# Designing a minibinder for small nuclear ribonucleoprotein G

A phenylalanine sits in a loop beside the strands that form the binding site on small nuclear ribonucleoprotein G from Conoidasida. Its partner here is a 93-residue minibinder. Every structure and binding effect below is predicted by computation, not measured.

Target: MPSVIGKAGPPADLRRFMEKRLDVHLSGGRRVVGVMRGYDTFMNVVLDNALELRGRPGSKQVERNELGMVVIRGNSILDWECLDKVRP

Starting binder: GKELLAAFIKQKNGKPTIDAEAAKEFLSELFKKAGTPKAKVKAEITAVDEKTVKLSLEAGGKIVLEMTFSARDKEIAARTAELFLEAFEAALQ

Structure prediction before any mutation:
Amino acid sequence: MPSVIGKAGPPADLRRFMEKRLDVHLSGGRRVVGVMRGYDTFMNVVLDNALELRGRPGSKQVERNELGMVVIRGNSILDWECLDKVRP
Amino acid sequence: GKELLAAFIKQKNGKPTIDAEAAKEFLSELFKKAGTPKAKVKAEITAVDEKTVKLSLEAGGKIVLEMTFSARDKEIAARTAELFLEAFEAALQ
Repeated sequence: MPSVIGKAGPPADLRRFMEKRLDVHLSGGRRVVGVMRGYDTFMNVVLDNALELRGRPGSKQVERNELGMVVIRGNSILDWECLDKVRP
Repeated sequence: GKELLAAFIKQKNGKPTIDAEAAKEFLSELFKKAGTPKAKVKAEITAVDEKTVKLSLEAGGKIVLEMTFSARDKEIAARTAELFLEAFEAALQ
């Protein structure tokens, strides 16, 4: 009796998040924040002005690594959220 | 190390750099998914609208990557796509 959890509709529509700041959570507990400048049909995304955040929340030590422009492989993304307002 | 597999253009000491090894790994995966042998890569950047361009990479008669880029205007979007392509060119050496 498993419900259908997979997508029955189209793939995620990344177009509405173009040029918006994204907070991307990757496998292995990594986080990258940046402005989305590109994407493809495999959910590979290009982030600009990207910043990697490493460290425990609430710690005195929070490592921030400037990454510049990066490609995030879609299969490494656990989830993500948009930090800017998204127009309908 | 492997922690950098998701990135091949990154900033180091405040300046952008291209990580050729990460780009090679990304390219290898693209060829594998497309089912094509490594071959000369042809690139084309085509305007889609005033803010958007599409980068198409073709190898062995197959499209191995189609990526859409957008910015404040299409000239800036094209420069972003060109930076992405430069990373691939570095990886092909």

Initially, binder strand 6 pairs with target R37 and Y39, while the binder's first strands lie against target M69, V70 and V71. Each mutant is made from the best design so far, the baseline, and compared with it. Substitutions are always in the binder, and the residues they contact are the target's.

## Mutant 1

Binder F69, in strand 6, grazes target R37, G38 and V46. What does F69M do?

Prediction: The rank is essentially unchanged, and the baseline stays. Methionine makes no lasting contact, so the ring's light touches seem dispensable.

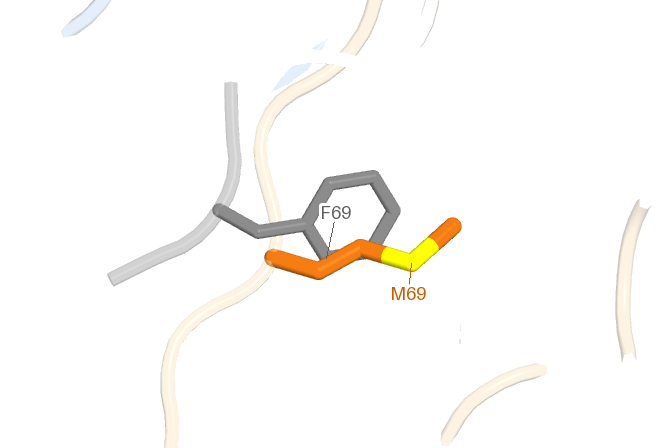
F69M, with no target residue near enough to draw; close-ups show old side chains gray, new ones orange and target residues blue. Throughout, dashed lines are the polar contacts of just the one model drawn; some don't hold up in repeat predictions, and the text doesn't count them.

## Mutant 2

Binder A6, in strand 1, brushes target V71. How does A6W fare alongside F69D?

Prediction: It ranks far worse and is dropped. The model cannot place the binder reliably. Tryptophan may crowd the strand, or aspartate may bring charge into nonpolar surroundings.

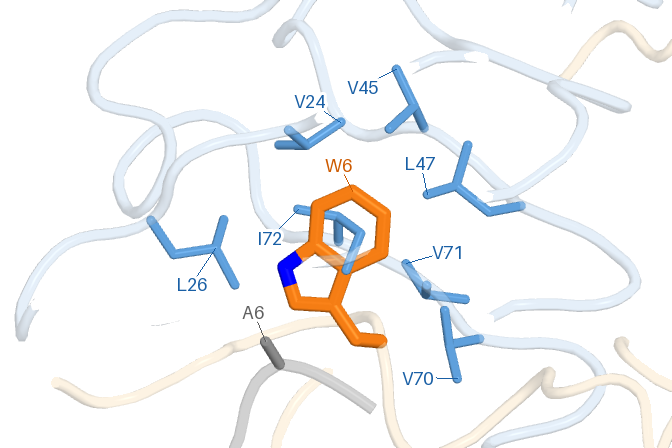
A6W overlaid on the baseline pose, near target L26, V70, V71 and I72.

## Mutant 3

Binder loop residue E3 lightly meets target R30. Does reversing its charge with E3R matter?

Prediction: The effect is neutral, so E3 stays. Arginine finds no stable partner, though binder L5 gains contact with target I72 and binder A6 pairs with target V71. Position 3 apparently contributes little in this pose.

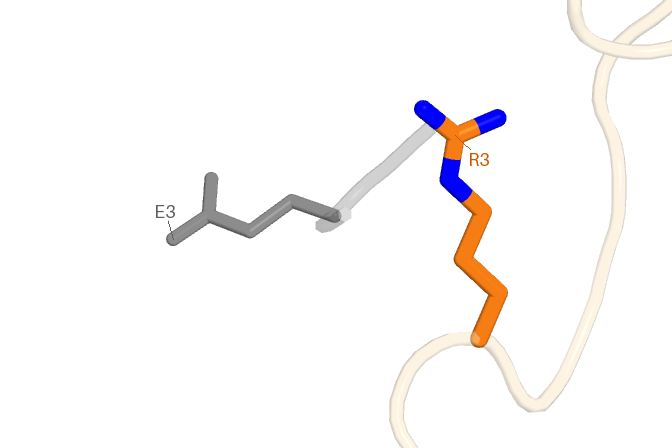
E3R, with no target residue near enough to draw.

## Mutant 4

Binder I9, in strand 2, rests on target M69; binder E66, in strand 6, skims target Y39 and D40. What follows from I9M with E66P?

Prediction: The pair is strongly unfavorable and is discarded. No dependable complex emerges. Proline lacks the amide hydrogen used in strand pairing, making it a suspect, though untested alone.

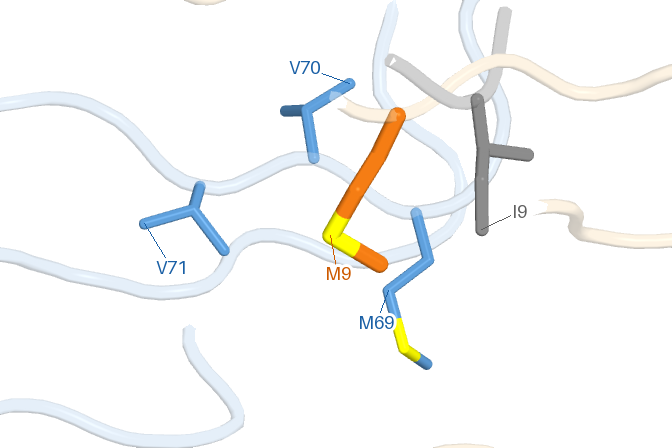
I9M beside target M69, V70 and V71.

## Mutant 5

Next to I9, binder K10 grazes target L67 and M69. What about I9V with K10T?

Prediction: The mutant ranks level with the baseline, which stays. V9 makes a backbone hydrogen bond with target M69, and T10 brushes target L67 and G68. Both are β-branched, which probably suits the strand.

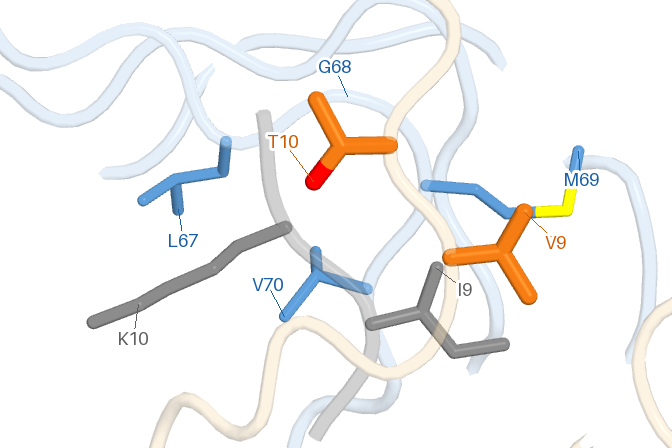
I9V and K10T along target L67 to V70.

## Mutant 6

Binder M67, in strand 6, lies against target D40 and V46, and E3 still skims target R30. How does E3Q with M67H rank?

Prediction: Far worse, so neither is kept. The binder's placement becomes uncertain. Since position 3 tolerates arginine, a polar histidine against V46 is the likelier cause.

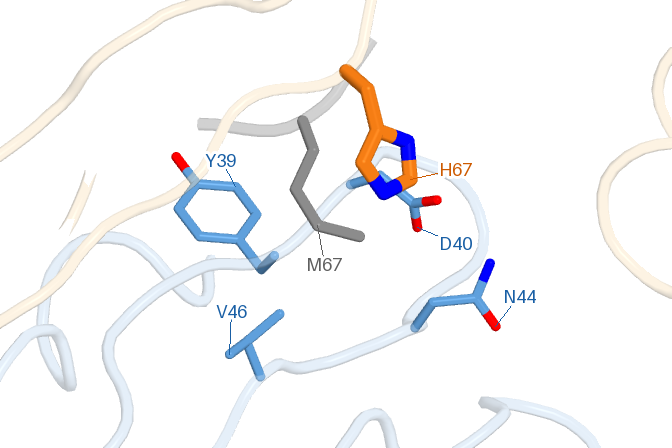
M67H overlaid on the baseline pose, near target Y39, D40, N44 and V46.

## Mutant 7

Binder F26, in helix 1, contacts target N44, V71 and R73. What does the added hydroxyl of F26Y do?

Prediction: It is expected to help, and this becomes the baseline. Y26 hydrogen-bonds to target D40, plausibly anchoring the helix. Binder L4 also gains a backbone bond to target R73.

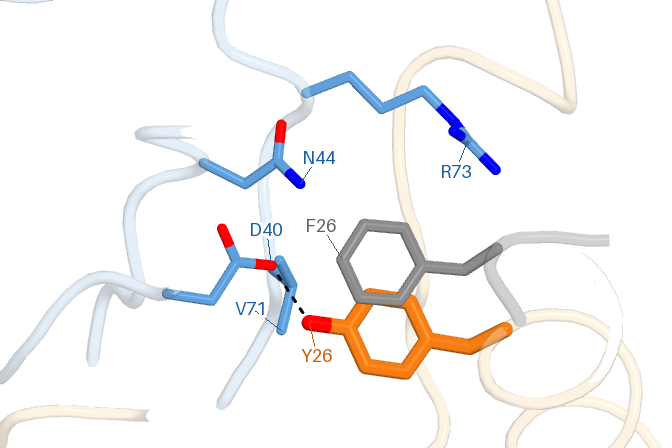
F26Y among target D40, N44, V71 and R73.

## Mutant 8

Binder loop residue L4 touches target L26, S76 and R73; A7, in strand 1, grazes target V70; K33, in helix 1, leans on target F42. What do L4P, A7R and K33R do together?

Prediction: The effect is positive, and all three carry forward. P4 retains L26 and the R73 backbone bond, while R33 stays on F42. R7 reaches target L67 and V70, hydrogen-bonding to the L67 backbone. That reach may help, but no substitution is isolated.

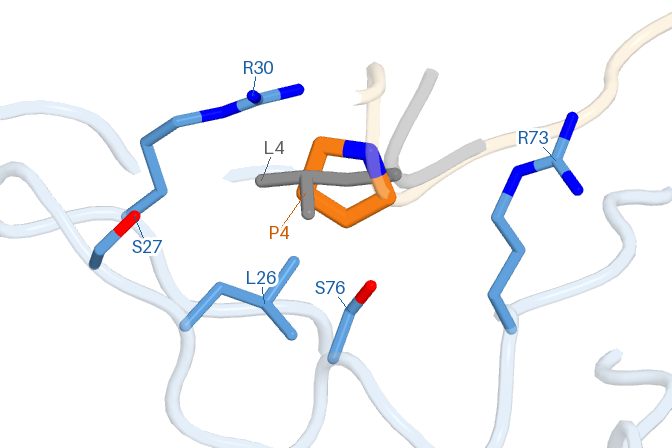
L4P near target L26, R30, R73 and S76.

## Mutant 9

Binder E3 now forms a salt bridge with target R30, as binder K51 does with target E19. Binder S70 hydrogen-bonds to target E19 and R37, and F84, in helix 2, covers target V46, M69 and V71. What of E3Y, K51R, S70I and F84L?

Prediction: The set ranks far worse and is rejected. R51 keeps its bridge, but Y3 loses R30, I70 loses the hydrogen bonds and L84 retains only V71. The Y26 bond to target D40 also disappears. Any of these losses could contribute.

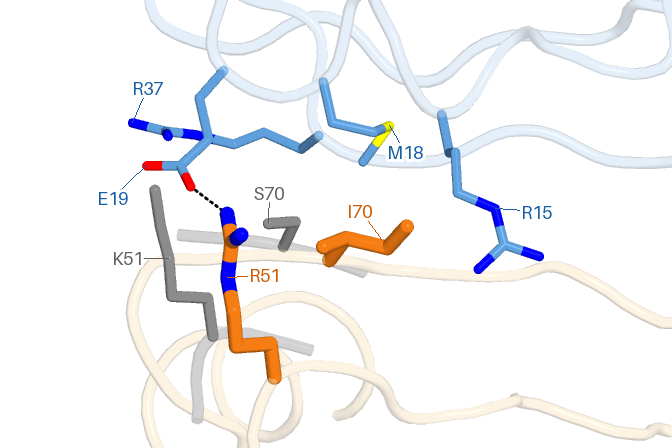
S70I and K51R near target R15, M18, E19 and R37.

## Mutant 10

Binder P4 holds target L26 and R73. In strand 6, L65 rests on target D40 and E66 now pairs with target T41. How do P4W, L65N and E66R fare?

Prediction: By the model, binding is much less likely, and the baseline stands. N65 hydrogen-bonds to D40 and R66 still pairs with T41, but W4 loses L26 and the R73 backbone bond. Tryptophan may be too bulky here.

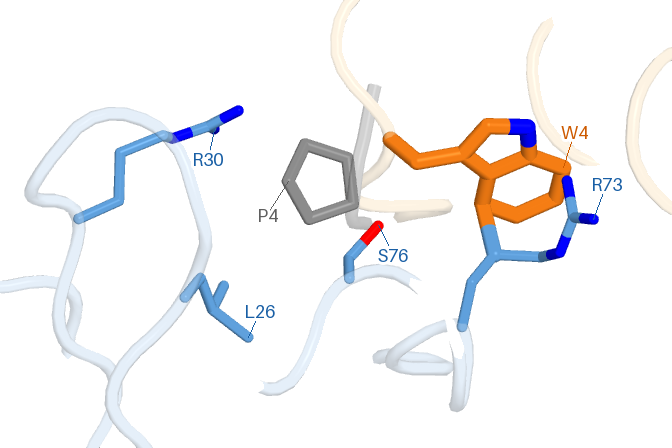
P4W near target L26, R30, R73 and S76.

## Mutant 11

Binder F69 lightly touches target M18, R37, G38 and V46. What does a hydroxyl do here, in F69Y?

Prediction: It is expected to hurt badly, so F69 stays. The model finds no trustworthy arrangement. With methionine tolerated earlier, this position seems to need a nonpolar side chain, perhaps because a polar tip is buried without a partner.

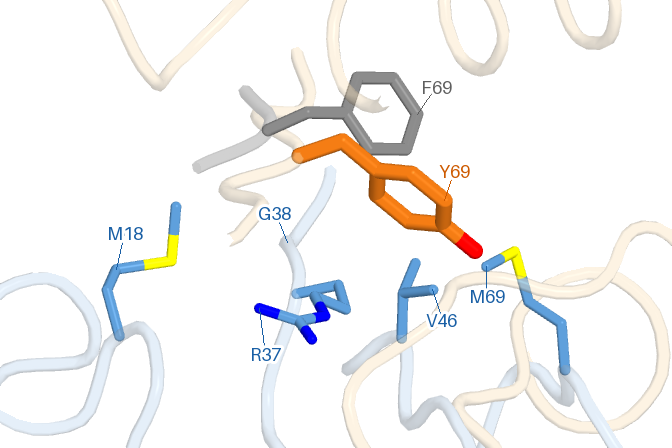
F69Y overlaid on the baseline pose, near target M18, R37, G38, V46 and M69.

## Mutant 12

Binder E3 bridges to target R30 and bonds through its backbone to target R73. Is the shorter E3D equivalent?

Prediction: It ranks worse and is dropped. The R73 bond survives, but the bridge goes and the pose shifts. Aspartate may fall short of R30, a contact that seems to matter more now than when E3R was tried.

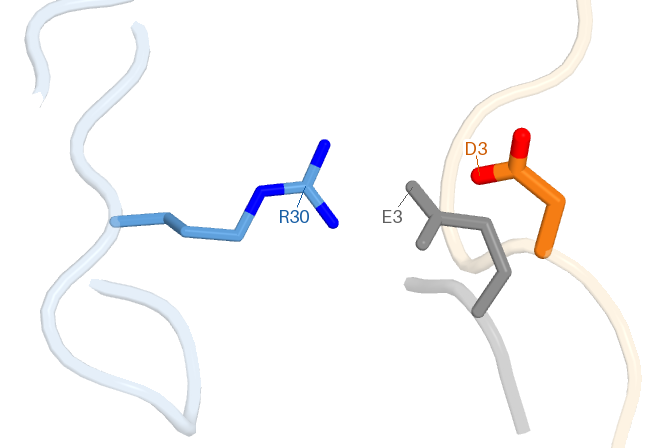
E3D with target R30.

## Mutant 13

Binder R33 leans on target F42, loop residue R72 grazes target E19, and F84 covers target V46, M69 and V71. What do R33V, R72Y and F84L yield?

Prediction: The effect is negative, and none is retained. Y72 gains hydrogen bonds to target E19 and K20, but V33 leaves F42 and L84 keeps only V46. The smaller side chains probably leave nonpolar surface uncovered.

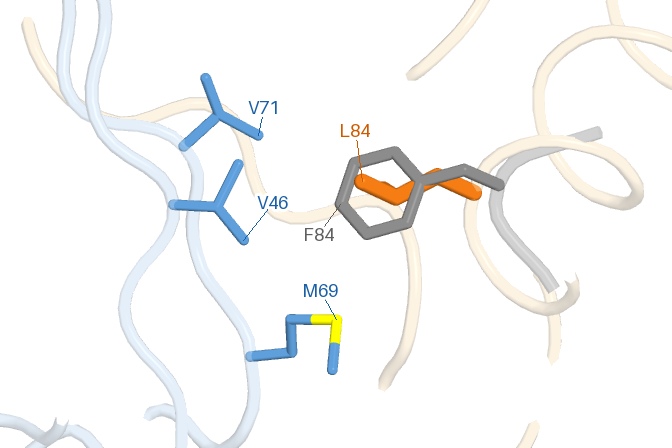
F84L beside target V46, M69 and V71.

## Mutant 14

Binder E66 bonds to target T41 through its backbone. Does E66I change the rank?

Prediction: Hardly, so the baseline remains. I66 preserves the pairing and nestles against T41, suggesting that the backbone matters more here than the charge.

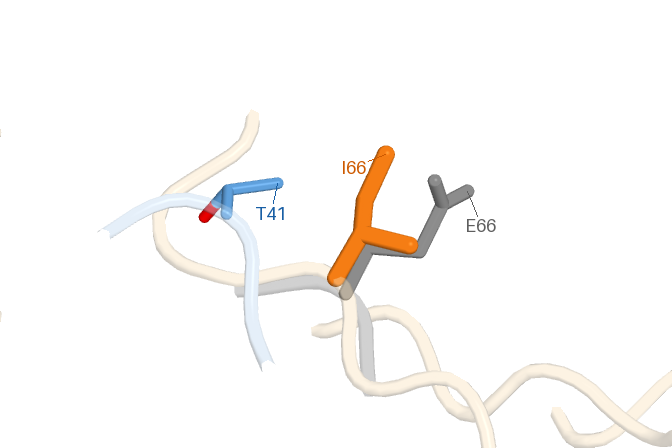
E66I beside target T41.

## Mutant 15

Binder L30, in helix 1, touches target F42. What does the larger L30W offer?

Prediction: The effect is neutral, and L30 stays. W30 spreads over target D40, T41 and F42 and hydrogen-bonds to D40, but binder L65 loses D40. The gain and loss may cancel.

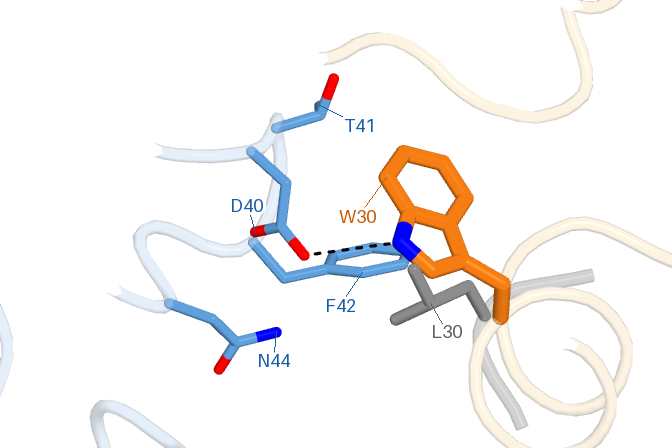
L30W near target D40, T41, F42 and N44.

## Mutant 16

Binder L5, in strand 1, contacts target L26, V32, V70 and I72; binder loop residue F8 lies on target V71. How does L5I with F8L do?

Prediction: The pair is computed to be favorable and becomes the baseline. I5 sits against target L26, L67 and V70. L8 keeps V71 and adds side-chain contact and backbone pairing with target M69. Together they may seat the strand more snugly.

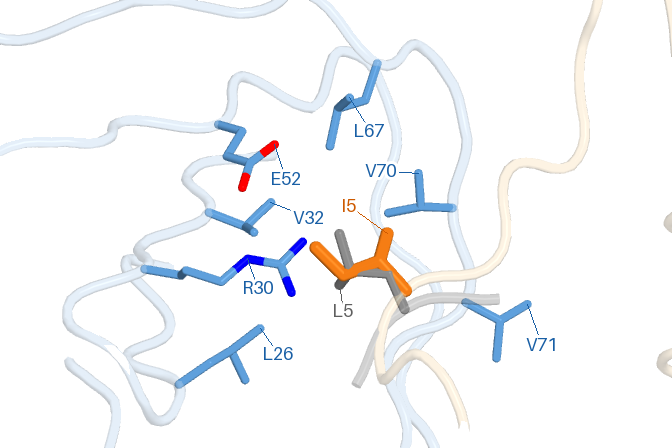
L5I near target L26, V32, L67 and V70.

## Mutant 17

In this baseline, binder V64 pairs with target T41, E66 pairs with and rests on target Y39, and E3 still bridges to target R30. What follows from E3W, V64S and E66D?

Prediction: The mutant ranks worse and is set aside. S64 adds hydrogen bonds to T41, but D66 keeps only its backbone pairing, and W3 trades the bridge for contact with target V71 and R73. These losses may outweigh the new bonds.

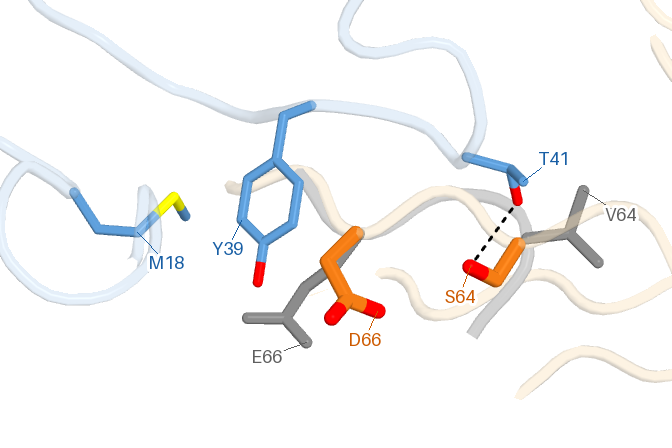
E66D and V64S near target M18, Y39 and T41.

## Mutant 18

Binder V64 pairs with target T41 and binder M67 now touches target M69. Binder K54, in strand 5, and E75, in helix 2, have no lasting target partners. What about K54R, V64I, M67V and E75A?

Prediction: By the model, binding is more likely, and all four are kept. I64 preserves the pairing, V67 settles against target R37, G38 and V46, and R54 and A75 still lack partners. Valine's fit is a plausible cause, though not isolated.

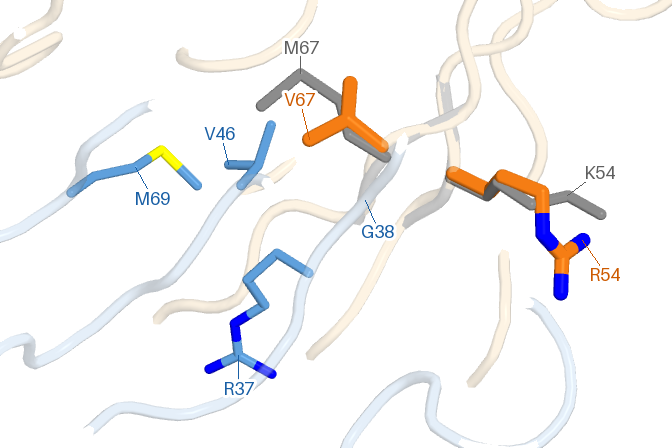
M67V and K54R, with target R37, G38, V46 and M69.

## The final design

Mutant 18 is the best overall, ranking far better than the start with a confidently predicted interface. It carries L4P, L5I, A7R, F8L, F26Y, K33R, K54R, V64I, M67V and E75A.

Final binder: GKEPIARLIKQKNGKPTIDAEAAKEYLSELFKRAGTPKAKVKAEITAVDEKTVRLSLEAGGKIILEVTFSARDKAIAARTAELFLEAFEAALQ

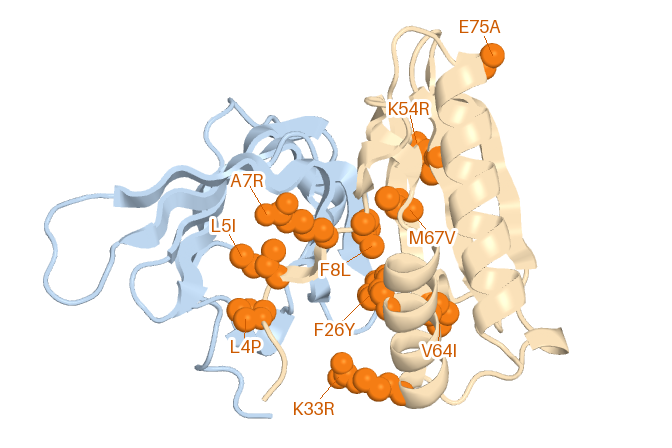
The final complex, target pale blue and binder pale orange, with substituted side chains as orange spheres.

## What this target wants

The predictions favor backbone pairing along two edges: binder 4, 6 and 8 with target R73, V71 and M69, and binder 64, 66 and 68 with target T41, Y39 and R37. They favor aliphatic side chains at binder 5, 8, 9 and 67, and a nonpolar one at 69. In helix 1, Y26 hydrogen-bonds to target D40, while L30 and the long R33 cover target F42. Binder glutamates 3 and 29 meet target R30 and R73.

They disfavor tyrosine at 69 and aspartate at 3. Less certainly, since these appear only in combinations, they argue against tryptophan at 4 or 6, proline at 66, histidine at 67, aspartate at 69, and shrinking R33 or F84.